Design review of a minibinder against a Microlunatus amidophosphoribosyltransferase

The surface this binder covers is mostly helical, with a tryptophan and leucine patch, an arginine-rich stretch running into a loop, and several other basic side chains. It belongs to a predicted amidophosphoribosyltransferase from Microlunatus, and the sequence used may be one domain of that protein. All structures and binding effects described here are computed predictions, not measurements.

Target sequence: MTAELLLGAVCPGCQAPGFGLCTACRVRLAEPAPHRAVPTPCPSGFPTTYSGGPYDDLLHAVIPAHKERQAWLLTAPLADRLATAVEELIMRTAVDGAPLVLVPVPSTAAAVRRRGRDATAAIAGSAVLRLRRDHDRPLTMIKMLRPVRRLADQSELTESERRRNLAGGYGLRRGLPRLPVGAQLILVDDLVTTGSSLTEACRAVRAAGLSVLGAAVVAATQRRHPSDDRAVRPSGGRVLDRG

Starting binder, 70 residues: SLRGELRDLSIIMKEEIEDMAEEGYPKPQVGQMLKQAKQLYNLAKANFPDDKDLISKFENLIAMAEKMLQ

The binder meets the target through two helices. Helix 1 runs past target Trp72 and Ala122 to Leu129, while helix 2 faces Phe19, Gln70 to Leu73, and Arg113. Each round alters the parent sequence, meaning the best design so far, and is compared with it.

In round 1, the Leu9→Arg and Leu43→Ala variant is predicted to bind far less tightly than the parent. In the parent, binder Leu9 rests against target Trp72 and Thr75, and Leu43 against target Phe19 and Leu73. The variant cannot be placed reliably on the target. A charge forced into a largely nonpolar contact is a plausible cause, but the two substitutions are not separated. Both are dropped.

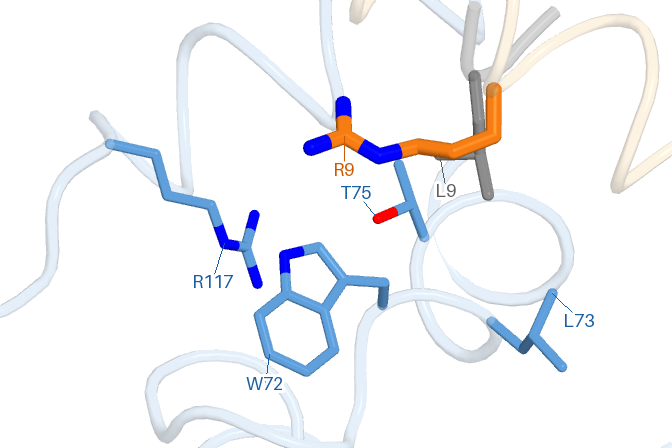
Leu9→Arg, with the old side chain in gray, the new one in orange, and target Trp72, Leu73, Thr75 and Arg117 in blue. Dashes in these pictures mark polar contacts in a single prediction; the text counts only contacts that most of the models share.

Round 2 puts Glu5→Gln in helix 1, giving what is expected to be a poorer binder. Glutamine still touches target Ala76 but loses the salt bridge to Arg26. The two side chains are nearly the same size, so the missing charge probably explains the loss. Glu5 stays.

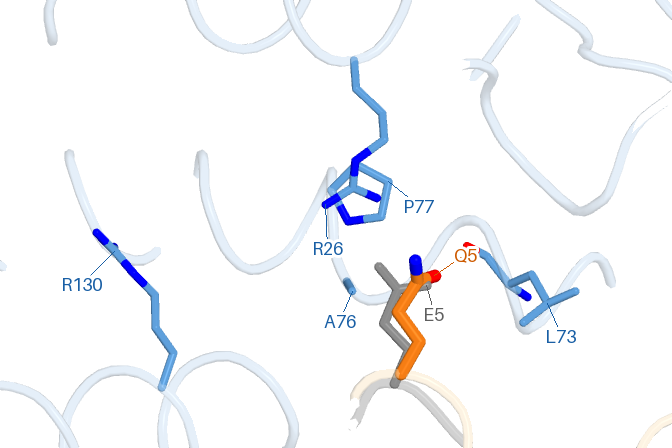
Glu5→Gln with target Arg26, Leu73 and Ala76.

With Leu43→Asn in round 3, the modelled binder holds the target about as firmly as before. Leucine on helix 2 lies against target Phe19 and Leu73, which asparagine only grazes. This hydrophobic contact therefore seems to contribute little. The parent is unchanged.

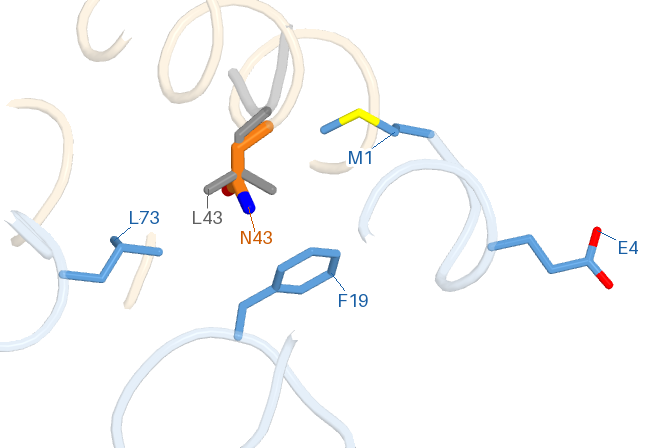
Leu43→Asn with target Phe19 and Leu73.

The Gln32→Tyr variant of round 4 is predicted to bind about as tightly as the parent. Gln32, on helix 2, skims the target from Arg113 to Gly116, and tyrosine finds no lasting contact. The ring apparently adds bulk without a partner, and it is not kept.

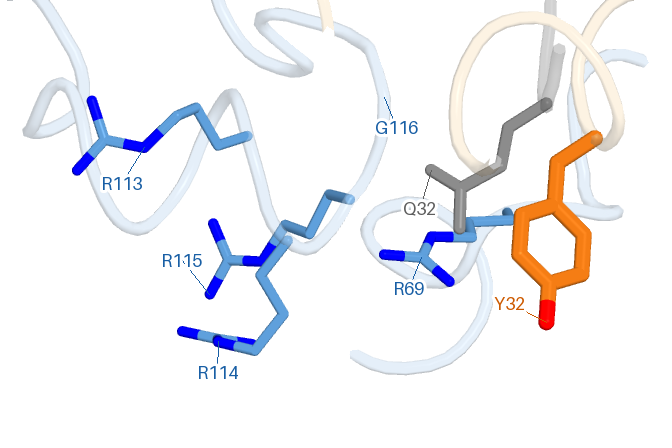
Gln32→Tyr with target Arg69 and Arg113 to Gly116.

Round 5 combines Leu9→Tyr and Gln32→Asp, for predicted binding on par with the parent. Tyr9 keeps leucine's contacts with target Trp72 and Thr75, extends to Leu73 and Ala76, and hydrogen bonds to the backbone there. Asp32 leaves the arginine-rich stretch and just brushes target Gln70. Elsewhere, binder Gln36 gains a hydrogen bond to the Gln70 backbone, while binder Glu16 loses its salt bridge to target Lys143. Gains and losses may cancel, and neither substitution goes forward.

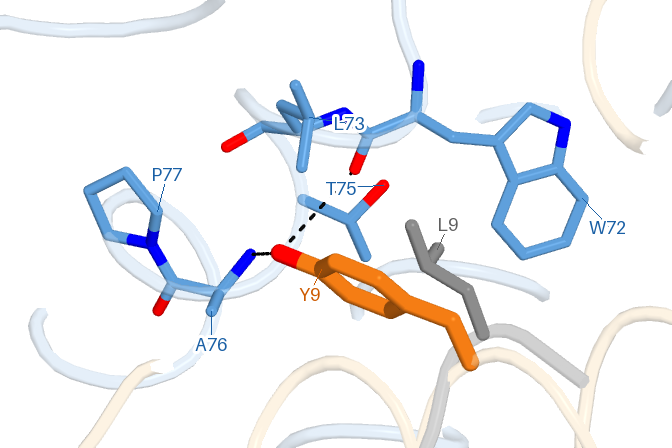
Leu9→Tyr with target Trp72, Leu73, Thr75 and Ala76.

With Glu5→Leu and Glu16→Arg in round 6, the binder is computed to hold the target far less firmly. The parent's glutamates pair with target Arg26 and Lys143 respectively, whereas the variant has no dependable binding geometry. Removing both acids and adding a positive charge probably suits this basic surface poorly, though each substitution's share is unknown. Both are discarded.

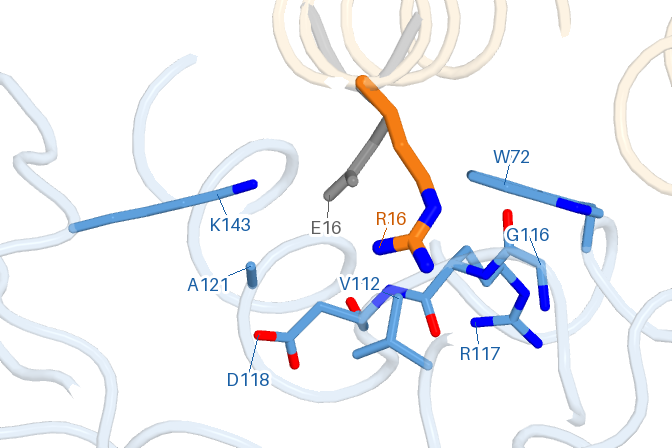
Glu16→Arg, with the variant laid onto the parent's pose, beside target Arg117, Asp118 and Lys143.

In round 7, the Leu40→Ile variant has about the same predicted affinity as the parent. The contact made by this helix 2 position shifts from target Leu73 to Trp72. Either isomer seems able to cover part of the nonpolar patch, and Leu40 remains.

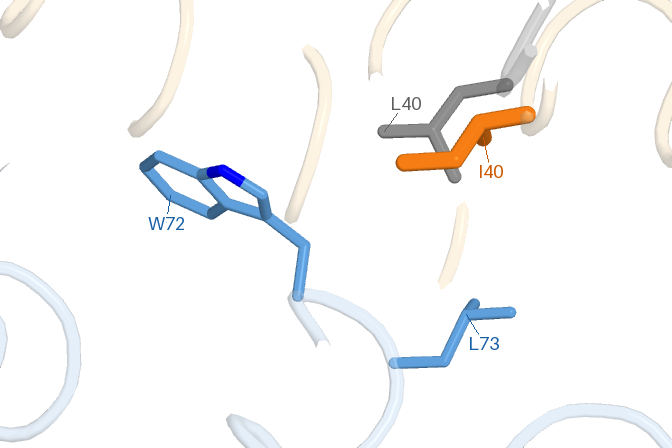
Leu40→Ile with target Trp72 and Leu73.

Round 8 places Gln29→Leu in helix 2, and the result is expected to match the parent. Leucine lies against target Arg113, as glutamine does, and also reaches Gly116. The added contact brings no evident benefit, so the substitution is left behind.

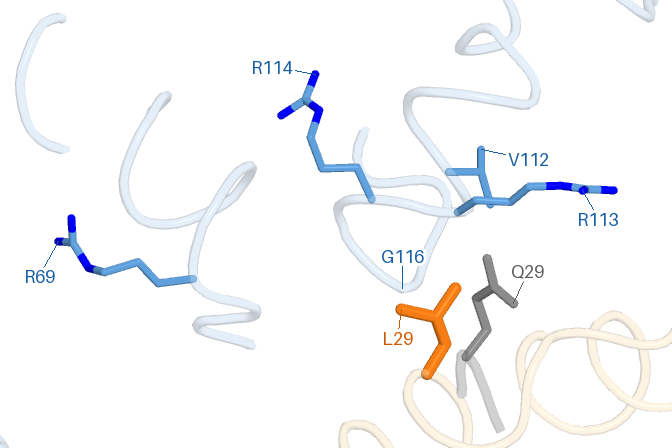
Gln29→Leu with target Val112, Arg113 and Gly116.

With Gln32→Thr and Met33→Ser in round 9, the binder's modelled hold is about as firm as the parent's. Thr32 turns a glancing contact into packing against target Gly116. Ser33 trades methionine's contact with target Trp72 for a hydrogen bond to the Gly116 backbone. Binder Glu16 also parts from target Lys143, and binder Gln36 from target Gln70. The exchange appears even, and the parent stands.

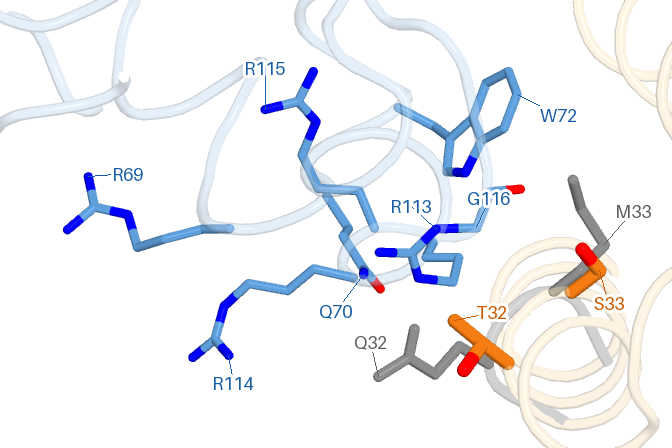
Gln32→Thr and Met33→Ser with target Gln70, Trp72 and Gly116.

The Gln32→His variant in round 10 is predicted to bind roughly as tightly as the parent. Where glutamine makes only faint contact, histidine settles against target Arg69 and Gly116 and hydrogen bonds to the Arg115 backbone. Binder Gln36 loses its contact with target Gln70, which may offset those additions. Histidine is not adopted.

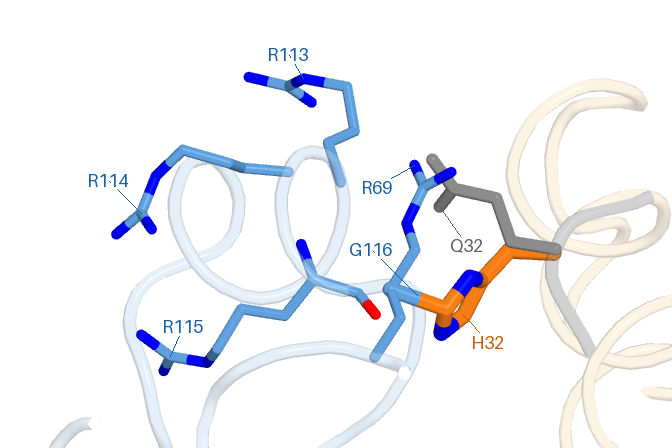
Gln32→His with target Arg69, Arg115 and Gly116.

Round 11 makes Glu5→Phe, predicted to give a far poorer binder. Glutamate pairs with target Arg26 and touches Ala76, but no trustworthy arrangement emerges with phenylalanine. The loss exceeds that with glutamine, suggesting that a bulky nonpolar ring adds a penalty beyond the missing charge. Glu5 is retained.

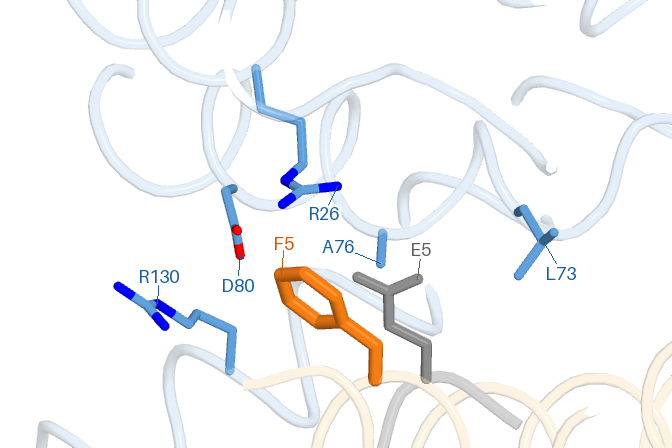
Glu5→Phe with target Arg26, Ala76 and Asp80.

With Gln36→Ser in round 12, the binder is predicted to hold the target more firmly. Glutamine, on helix 2, leans against target Gln70 and Trp72, whereas serine hydrogen bonds to both. A short side chain bearing a hydroxyl may fit this spot more closely, with less flexibility to lose on binding. Ser36 enters the parent sequence.

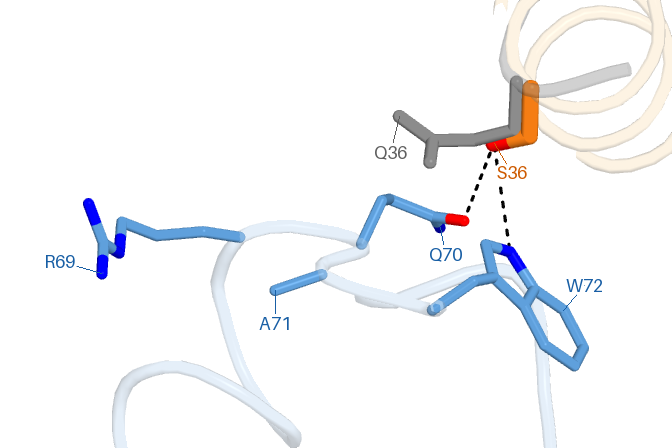
Gln36→Ser with target Gln70, Ala71 and Trp72.

In round 13, the Glu16→Gln variant is computed to bind more tightly than this new parent. Glu16, on helix 1, forms a salt bridge with target Lys143 and a hydrogen bond to the Asp118 backbone. Glutamine gives up the salt bridge, keeps a backbone hydrogen bond and packs against Asp118. A neutral amide probably sits more comfortably beside that aspartate than another negative charge does. Gln16 is carried forward.

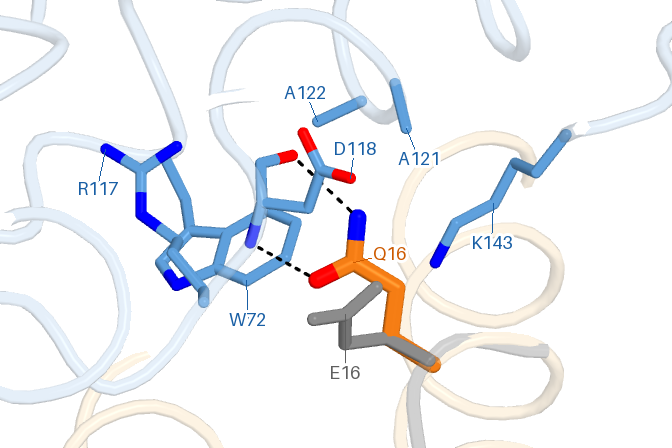
Glu16→Gln with target Arg117, Asp118 and Lys143.

Round 14 introduces Ile12→Val in helix 1, with binding expected to be level with the parent. Valine preserves the contacts with target Ala122, Gly125 and Ser126 but no longer reaches Leu129. Covering those small residues appears to be enough. The parent keeps Ile12.

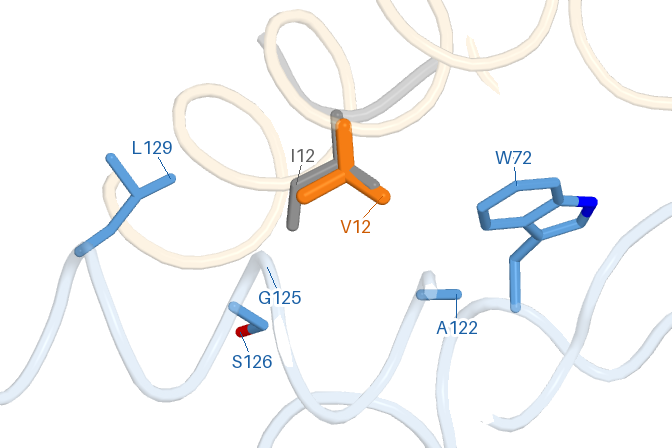
Ile12→Val with target Ala122, Gly125, Ser126 and Leu129.

With Glu23→Asp in round 15, the modelled binder holds on about as firmly. The shorter acid on helix 1 scarcely reaches target Arg173, with which glutamate forms a salt bridge. That pairing seems to be worth little, as is common for salt bridges exposed to water. Glu23 stays.

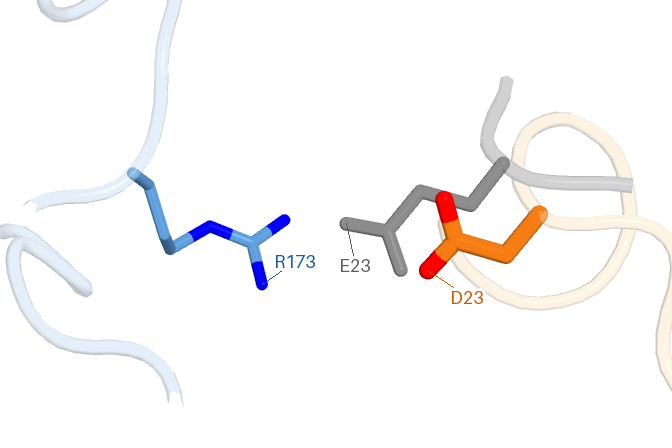
Glu23→Asp with target Arg173.

In round 16, the Tyr25→Ala and Gln32→Ile variant is predicted to bind more tightly than the parent. Ala25, in the binder's loop, gives up tyrosine's contact with target Val112. Ile32 nestles against target Gln70, Arg115 and Gly116, which glutamine only brushes. Binder Pro26, Gln29 and Met33 gain contacts with target Arg113, Val112 and Arg117 respectively. Removing the ring may let this region settle closer while isoleucine fills a gap, but neither substitution can be credited alone. Both are kept.

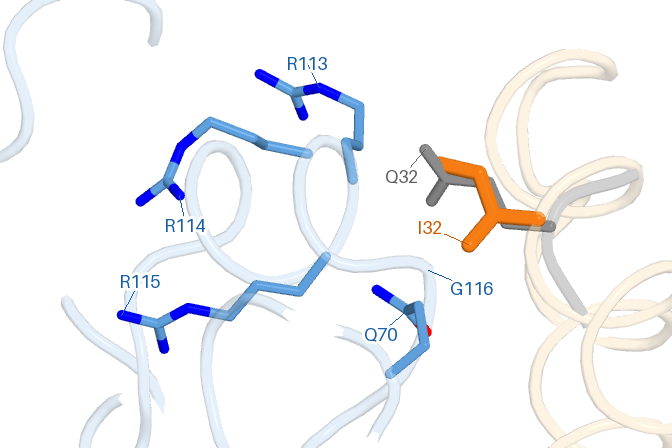
Gln32→Ile with target Gln70, Arg115 and Gly116.

The best design overall carries Glu16→Gln, Tyr25→Ala, Gln32→Ile and Gln36→Ser. It is predicted to bind far better than the starting binder, and its interface is modelled with confidence.

Final binder: SLRGELRDLSIIMKEQIEDMAEEGAPKPQVGIMLKSAKQLYNLAKANFPDDKDLISKFENLIAMAEKMLQ

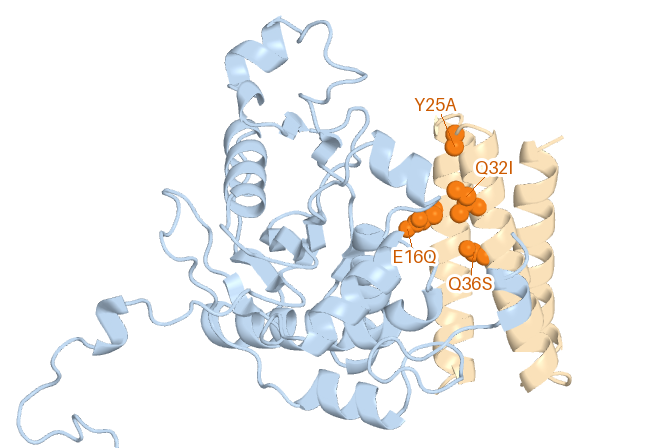
The whole final complex, with the target in pale blue, the binder in pale orange and the side chains that differ from the start as orange spheres.

On binder helix 1, the predictions favor glutamate at position 5, facing target Arg26, and neutral glutamine at position 16, beside target Asp118. Salt bridges are thus unequal here: the one to Arg26 appears important, while those to Lys143 from position 16 and to Arg173 from position 23 appear dispensable. On helix 2, they favor a small hydrogen-bonding serine at position 36 against target Trp72, and isoleucine at 32 together with alanine at loop position 25.

Binder Leu9, Met13, Met33 and Leu40 form the nonpolar cover around target Trp72, and position 12 accepts isoleucine or valine against the target helix bearing Gly125. Positions 29, 40 and 43 tolerate the single substitutions tried, and extra contacts alone do not ensure a predicted gain. The predictions argue against replacing the acid at position 5, especially with a bulky nonpolar residue, and against the combinations of Arg9 with Ala43 and Leu5 with Arg16, each of which brings a positive charge to an already basic surface.